The target is a DUF2185 domain-containing protein from a Xanthomonadales bacterium. Its binding site here combines a stretch of beta strand with neighboring loops and part of a helix, and the binder is a nanobody.

Target sequence: MSSKPFRLQPEQLRPIVVGYGGGIATDRIMKDGARIGYCYREHPDSAVDSGWRFFAGDESQAYVDDPTHLAYYDLNTIANYDPDIVTVIESGVGEAFERDASGQWVAIKD

Starting nanobody: QVQLVESGGGVVQAGGSLRLSCAASGSGVIIKAEAWYRQAPGNVRRLVAAIKTEDGSTNYEDSVRGRFTISRDNAENTVSLQMNSLKPEDTAIYYCNVVYQELDSQELRESWGQGTQVTVSS

Structure prediction before any mutation:
């Protein structure tokens, strides 16, 4: 198992969405440079959890089942990796989104 | 790493008050939020109150709203829970929780205290 560095350094992070709590993102996004292709908001697990879960969309089930490929991040941190989440993060619990062929967020049913 | 030390628990009669304190220690971290949880016998641990360090906003479980107050002392690096008008159903082990980010990492992490017993007798 190899430890891959984050694509951004902490000094590169800027305030984009402040005060929205934390969410889960996969290493496909945070380390491999993929855009977020799928996300959903579930009931928060803690006081700081927004409930948001972000995926590149190309992760295999085995990849996602390995907990070393996912971690918690401040939503501001995730937004630095893919600022387009700004358009969906106000959406309510139970909502899910994927990108269409043009790269725009489209609401989907869970 | 953040280490937590809770204090202030004990036995009190219904209608009484207690103040819980939690001192956080650790270097190289940014604390994002602090909270108190409680666990009654045979039950899951549940949020009681939380405070975000960024803006000081608070969140309370409905059953404690108006009776409990969470506050933070930046100079002492402590979080406190003032518990007034205590009821027997407040009897539980109370745990301090902190969510933080290490300065050289981007991940959020958690630390938990060992817990302090609060017993409210009728």
């Amino acid at each position: 198992m190899s430890s891959k560095p984050f694509r951004l350094q902490p000094e590169q992070l800027r305030p984009i969405v402040v005060g929205y709590g934390g969410g889960i993102a996969t290493d496909r996004i945070m380390k491999d440079g993929a855009r977020i292709g799928y996300c959903y908001r579930e009931h928060p697990d803690s006081a700081v959890d927004s409930g948001w879960r972000f995926f590149a969309g190309d992760e295999s089930q085995a990849y996602v089942d390995d907990p070393t490929h996912l971690a918690y991040y401040d939503l501001n941190t995730i937004a630095n990796y893919d600022p387009d989440i700004v358009t969906v993060i106000e959406s309510g619990v139970g909502e899910a989104f994927e990108r269409d062929a043009s790269g725009q967020w489209v609401a989907i049913k869970d | 790493q953040v280490q937590l030390v809770e204090s202030g628990g004990g036995v009190v009669q219904a209608g009484g008050s207690l103040r819980l304190s939690c001192a956080a220690s650790g270097s190289g971290v940014i604390i994002k939020a602090e909270a108190w949880y409680r666990q009654a016998p045979g039950n899951v641990r549940r949020l009681v109150a939380a405070i975000k360090t960024e803006d000081g906003s608070t969140n309370y479980e409905d059953s404690v709203r108006g009776r409990f107050t969470i506050s933070r002392d930046n100079a002492e690096n402590t979080v406190s829970l003032q518990m007034n008008s205590l009821k027997p159903e407040d009897t539980a082990i109370y745990y301090c929780n902190v969510v933080y980010q290490e300065l050289d990492s981007q991940e959020l992490r958690e630390s938990w205290g060992q817990g302090t017993q609060v017993t409210v007798s009728s």

The strand runs through target residues Ala71, Tyr72, Tyr73 and Asp74, while the loops supply Phe6, Ser46, Ala47 and Val48. Numbering is sequential along each chain, with no antibody scheme applied.

Every structure and every effect on binding described here comes from computation, not experiment. Each mutant is built on, and compared with, the best design so far, called the baseline. Replacements are always in the nanobody.

## Mutant 1: Gln106 to Pro, Glu107 to Val

Both positions lie in the CDR3 loop. Gln106 touches the target's Phe6, Leu13, Tyr73 and Thr77 and hydrogen-bonds to Tyr81 and the Leu8 backbone, while Glu107 rests against target Ala71 and Tyr73.

The mutant ranks higher and becomes the baseline. Pro106 keeps only Phe6 and Tyr73, and Val107 adds Phe6 to its position's contacts. Proline may stiffen the loop against these aromatic rings, though the pair shares the credit.

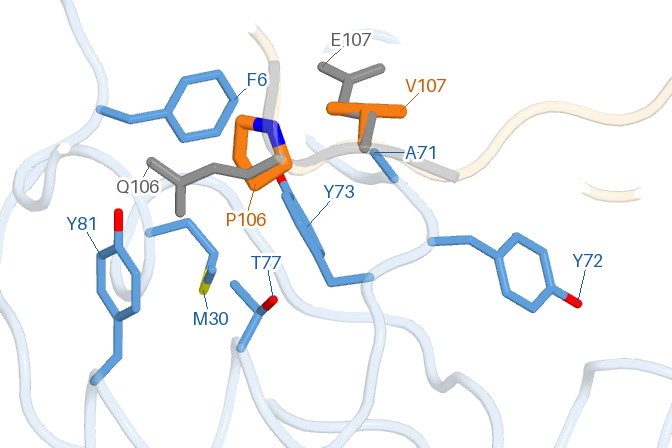
Gln106 to Pro and Glu107 to Val, with old side chains gray, new ones orange, and target residues including Phe6 and Tyr73 blue. These views use one predicted model apiece and draw its polar contacts as dashes; a bond that most other predictions lack is treated as absent in the text.

## Mutant 2: Leu103 to Ile, Ser105 to Thr

In CDR3, Leu103 grazes target Pro10 and Ser105 grazes target Phe6. The ranking hardly moves, so the baseline stays. Both new side chains remain at the fringe, where conservative changes probably matter little.

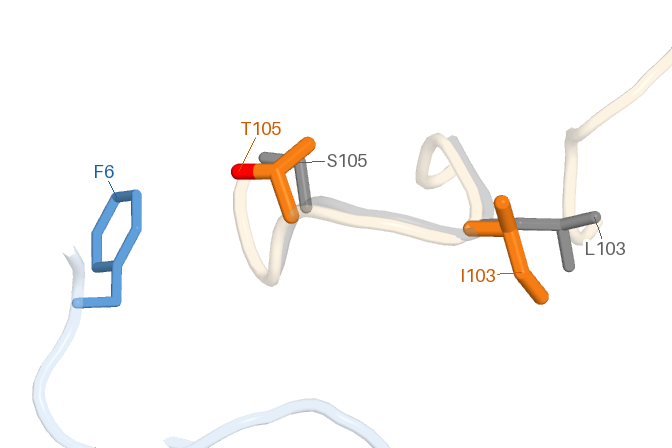
Ser105 to Thr and Leu103 to Ile, with target Phe6.

## Mutant 3: Ala50 to Tyr, Pro106 to Thr

Ala50 in CDR2 just reaches target Ala47, while Pro106 sits against target Phe6 and Tyr73. This pair underperforms badly in silico and is dropped. No reliable bound arrangement emerges, so contacts cannot say whether the bulky tyrosine or the lost proline is responsible.

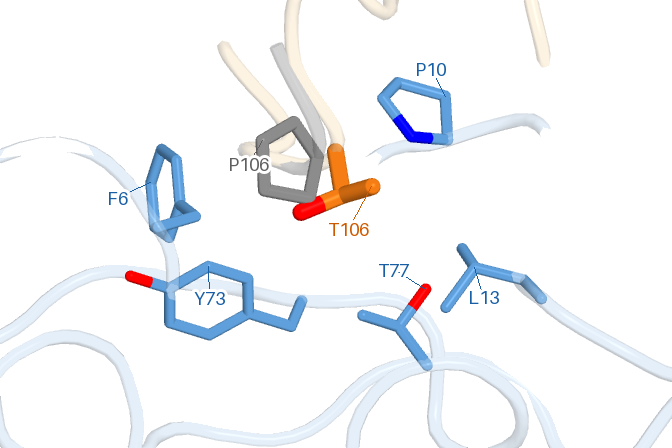
Pro106 to Thr, with target Phe6, Tyr73 and Thr77.

## Mutant 4: Lys52 to Met, Val107 to Glu

Lys52 in CDR2 hydrogen-bonds to the backbone of target Gly19, and Val107 contacts target Phe6, Ala71 and Tyr73. Predicted binding is essentially unchanged, and neither replacement is kept. Met52 trades the hydrogen bond for contact with target Val48, while Glu107 reaches the same partners as valine.

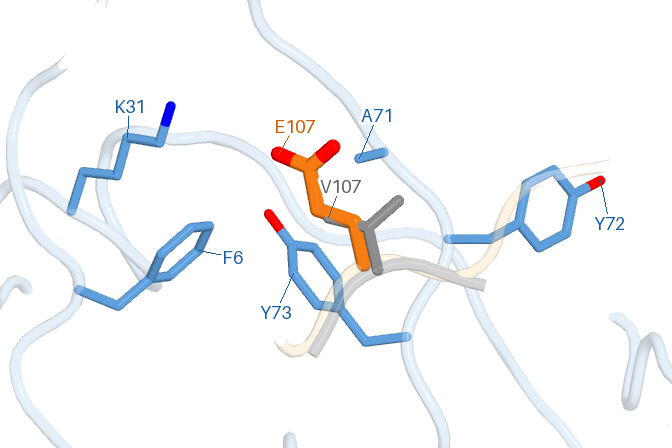
Val107 to Glu beside target Phe6, Ala71 and Tyr73.

## Mutant 5: Leu103 to Asp, Val107 to Glu

Acidic side chains replace Leu103, near target Pro10, and Val107, against target Phe6, Ala71 and Tyr73. The mutant ranks about level with the baseline, which stands. Those contacts persist, and nanobody Ala33 now meets target Val48. Glutamate's carbon stem may substitute for valine.

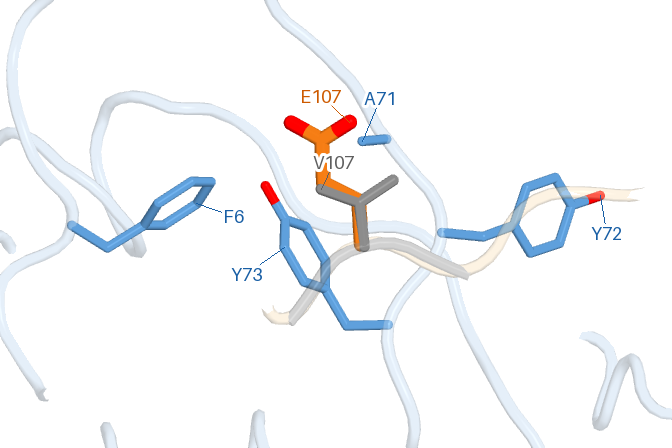
Val107 to Glu, with target Phe6, Ala71, Tyr72 and Tyr73.

## Mutant 6: Glu34 to Met

Glu34 in CDR1 has no consistent contact with the target. The modelled interface holds steady, and the replacement is set aside. Methionine finds no lasting partner either, which likely explains the indifference.

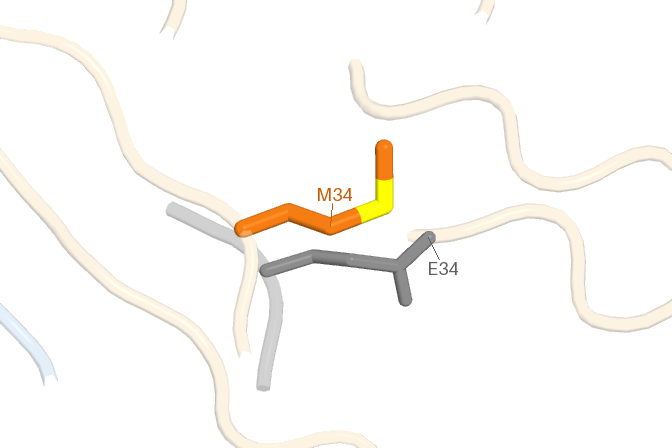
Glu34 to Met, with no target residue close enough to draw.

## Mutant 7: Val99 to Arg, Leu103 to Asn

Val99 in CDR3 lies against target Val48, and Leu103 brushes target Pro10. The pair is predicted to weaken binding and is discarded. Arg99 keeps Val48 and gains a hydrogen bond to target Ser46, nanobody Leu108 picks up target Asp74, and Asn103 stays peripheral. The added contacts do not explain the loss, though partly burying arginine's charge could be costly.

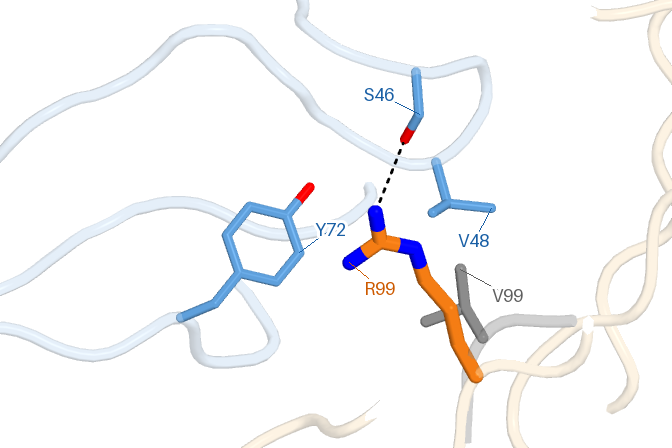
Val99 to Arg near target Ser46, Val48 and Tyr72.

## Mutant 8: Glu54 to Ile

Glu54 in CDR2 leans on target Val18. The replacement makes no appreciable difference in silico, leaving the baseline in place. Isoleucine touches the same valine, suggesting that this contact gains little from a greasier side chain.

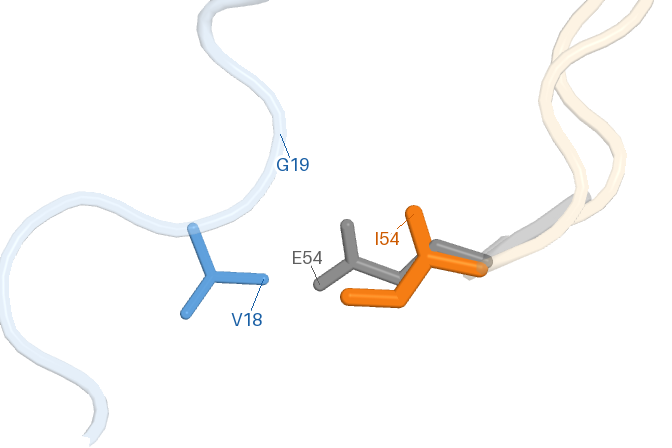
Glu54 to Ile beside target Val18 and Gly19.

## Mutant 9: Leu103 to Phe, Leu108 to Ile

Leu103 skims target Pro10. Leu108, also in CDR3, lies against target Tyr72 and Tyr73, and its backbone hydrogen-bonds to that of Tyr72, as paired strands do.

The modelled interface deteriorates, so the baseline stays. Phe103 has no stable partner, while Ile108 keeps leucine's contacts and adds target Asp74. Elsewhere, nanobody Lys32, Lys52 and Glu54 lose their respective links to target Asp74, Gly19 and Val18. Isoleucine branches close to the backbone and might shift the nanobody's seating, but its effect is not isolated.

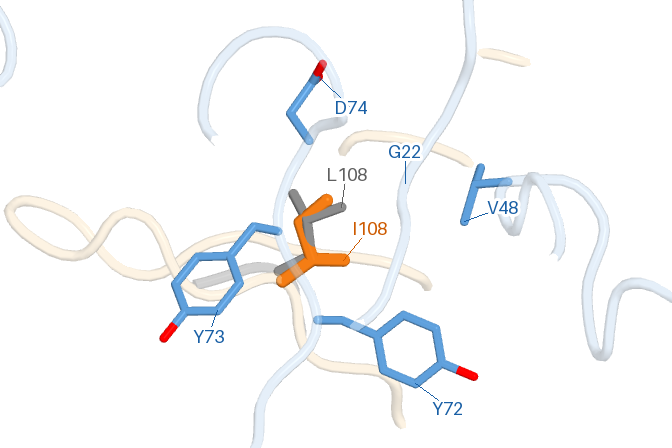
Leu108 to Ile, with target Tyr72, Tyr73 and Asp74.

## Mutant 10: Pro106 to Gln

Pro106, against target Phe6 and Tyr73, reverts to the starting residue. The reversion ranks lower, and proline is retained. Glutamine recovers its hydrogen bonds to target Tyr81 and the Leu8 backbone but loses Tyr73, and nanobody Glu54 leaves target Val18. This single replacement shows that proline contributes, perhaps because its rigid shape is worth more here than those hydrogen bonds.

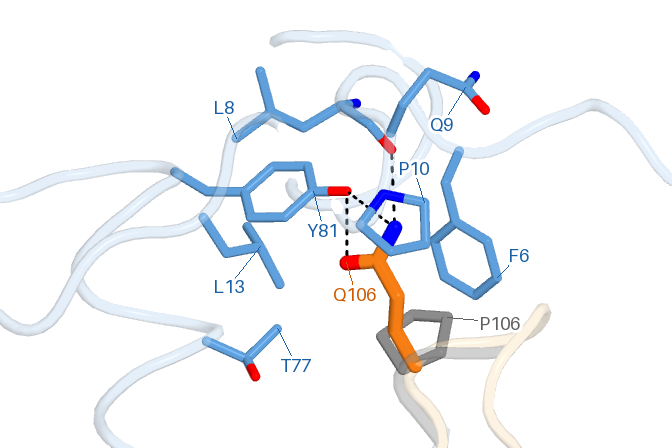
Pro106 to Gln among target Phe6, Leu8 and Tyr81.

## Mutant 11: Lys32 to Tyr

Lys32 in CDR1 forms a salt bridge with target Asp74. Tyrosine is predicted to strengthen binding and joins the baseline.

Tyr32 hydrogen-bonds to Asp74 and presses against both it and target Val48. Its hydroxyl plausibly satisfies the acid while its ring covers nonpolar surface. That apparently outweighs losing the salt bridge, along with the Lys52 hydrogen bond to target Gly19 and the Glu54 contact with target Val18.

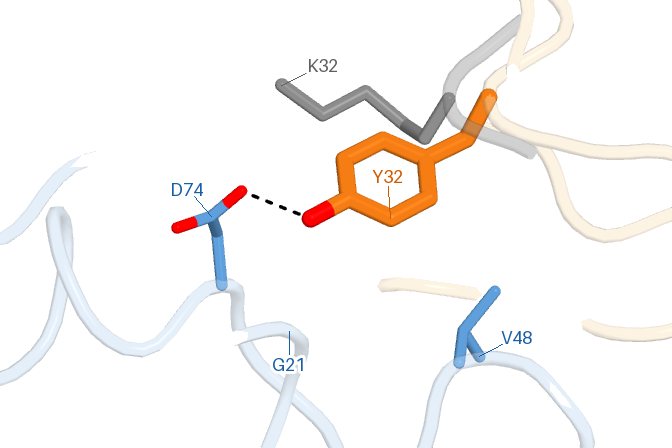
Lys32 to Tyr, with target Gly21, Val48 and Asp74.

## Mutant 12: Tyr32 to His, Leu108 to Met

Tyr32 spans target Val48 and Asp74, while Leu108 lies along target Tyr72 and Tyr73. The mutant underperforms in silico and is not kept. Met108 preserves leucine's contacts and adds Asp74, but His32 loses Val48 and only grazes Asp74. Histidine's shorter reach is a likely cause, although methionine may contribute.

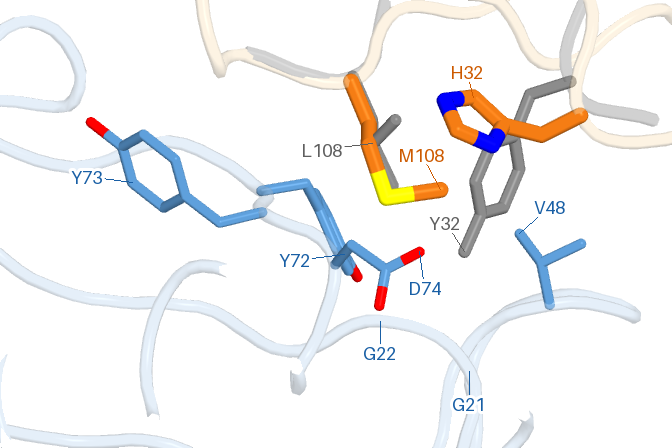
Tyr32 to His and Leu108 to Met near target Val48, Tyr72 and Asp74.

## Mutant 13: Leu103 to Asp, Pro106 to Ile

Leu103 lightly touches target Pro10, and Pro106 rests on target Phe6 and Tyr73. Predicted binding weakens, and the baseline holds. Asp103 remains marginal, whereas Ile106 keeps both aromatics and adds target Pro10, Thr77 and Tyr81. Since Asp103 is tolerated in mutant 5, suspicion falls on losing proline's backbone constraint.

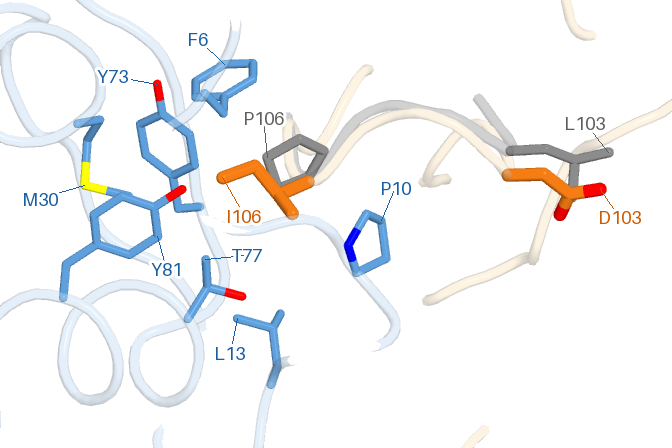
Pro106 to Ile and Leu103 to Asp, with target Phe6, Pro10 and Tyr73.

## Mutant 14: Val107 to Ser

Val107 nestles against target Phe6, Ala71 and Tyr73. Serine ranks lower, so valine stays. Only the Tyr73 contact survives. Because glutamate is tolerated here in earlier pairs, the likely requirement is enough side-chain carbon to cover the patch, even if the tip is polar.

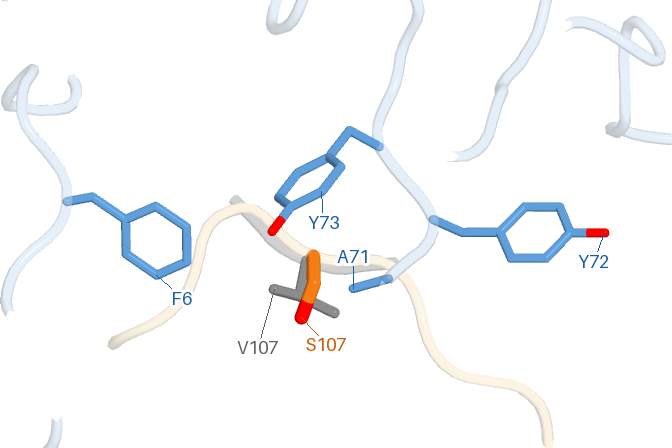
Val107 to Ser beside target Phe6, Ala71 and Tyr73.

## Mutant 15: Pro106 to Asp, Leu108 to Ile

Together, Pro106 and Leu108 contact target Phe6, Tyr72 and Tyr73. The modelled interface deteriorates sharply, and the pair is dropped. The nanobody cannot be placed with confidence, leaving no contacts to interpret. Exchanging a rigid ring for a charge beside aromatic residues could be part of the problem.

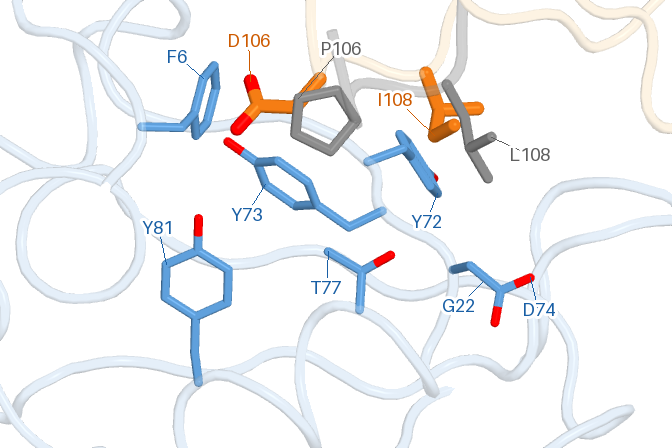
Pro106 to Asp and Leu108 to Ile laid onto the baseline's pose, with target Phe6, Tyr72 and Tyr73.

## Mutant 16: Lys52 to Met, Leu103 to Asp

Lys52 now only brushes target Gly19, as Leu103 does target Pro10. The mutant outperforms the baseline in silico, and both replacements carry forward. Met52 settles against target Val48, while Asp103 has no persistent contact.

Extra nonpolar cover on Val48 is a plausible reason, but neither replacement is tested alone. Each appears earlier in a neutral mutant carrying Glu107 and Lys32, so context seems to matter.

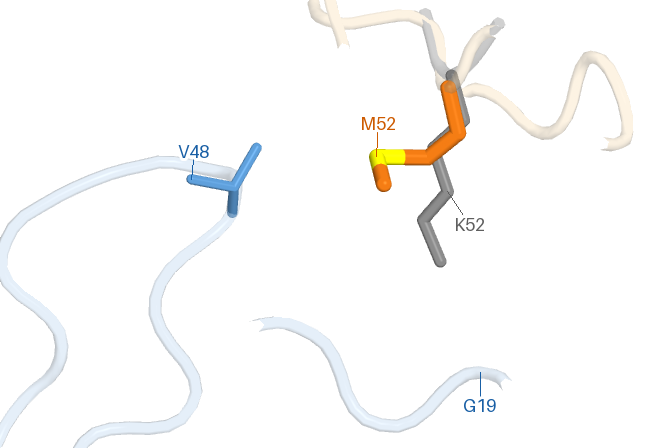
Lys52 to Met, with target Gly19 and Val48.

## Mutant 17: Pro106 to Arg, Leu108 to Phe

Larger side chains replace Pro106, on target Phe6 and Tyr73, and Leu108, on target Tyr72 and Tyr73. The mutant ranks far lower and is discarded. Crowding or a loosened loop might be responsible, but there is no dependable bound model to check.

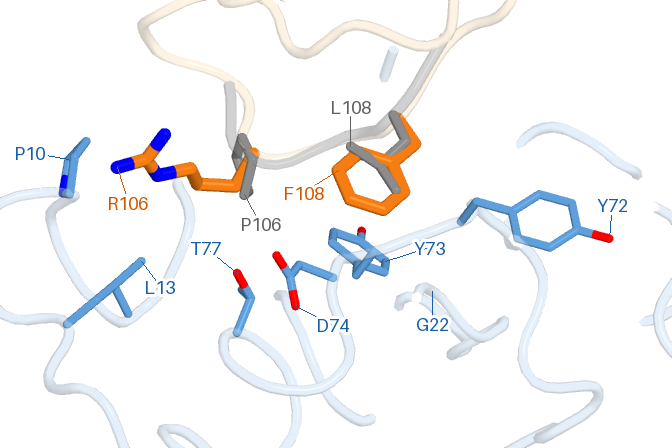
Pro106 to Arg and Leu108 to Phe, with target Tyr72, Tyr73 and Thr77.

## The final design

Mutant 16 is the best overall and ranks far above the start, with a moderately confident predicted interface. It carries Lys32 to Tyr, Lys52 to Met, Leu103 to Asp, Gln106 to Pro and Glu107 to Val.

Final nanobody: QVQLVESGGGVVQAGGSLRLSCAASGSGVIIYAEAWYRQAPGNVRRLVAAIMTEDGSTNYEDSVRGRFTISRDNAENTVSLQMNSLKPEDTAIYYCNVVYQEDDSPVLRESWGQGTQVTVSS

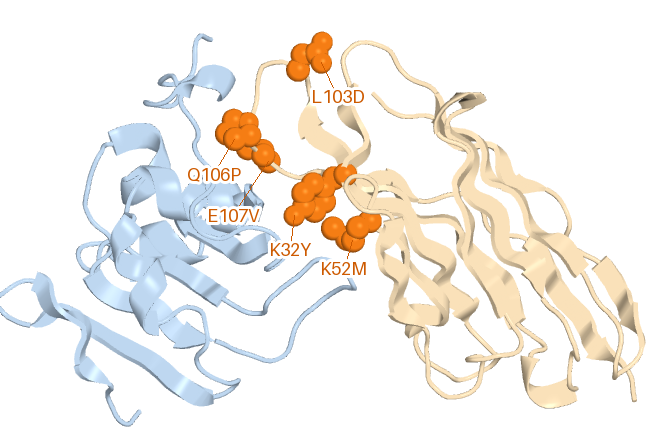
The final complex, with the target pale blue, the nanobody pale orange, and side chains that differ from the start as orange spheres.

## What this target wants

The predictions favor a CDR3 fitted against the target's Phe6, Tyr72 and Tyr73. That means proline at nanobody position 106, a side chain with valine's coverage at 107, and leucine at 108, pairing its backbone with target Tyr72.

They also favor nonpolar cover around target Val48, supplied by nanobody Tyr32, Met52 and Val99, with Tyr32 hydrogen-bonding to target Asp74. In the framework, Leu47 touches target Ala47 and Tyr37 hydrogen-bonds to its backbone, though neither is varied. Nanobody positions 34, 54 and 105 tolerate the replacements tried, and 103 stays peripheral.

The models argue against replacing Pro106 or shrinking Val107 to serine. Histidine at 32, arginine at 99, tyrosine at 50 and alternatives to Leu108 also look unfavorable, though only on the evidence of paired replacements. Avoid choosing a residue merely because it adds contacts, since several mutants do so and still rank lower.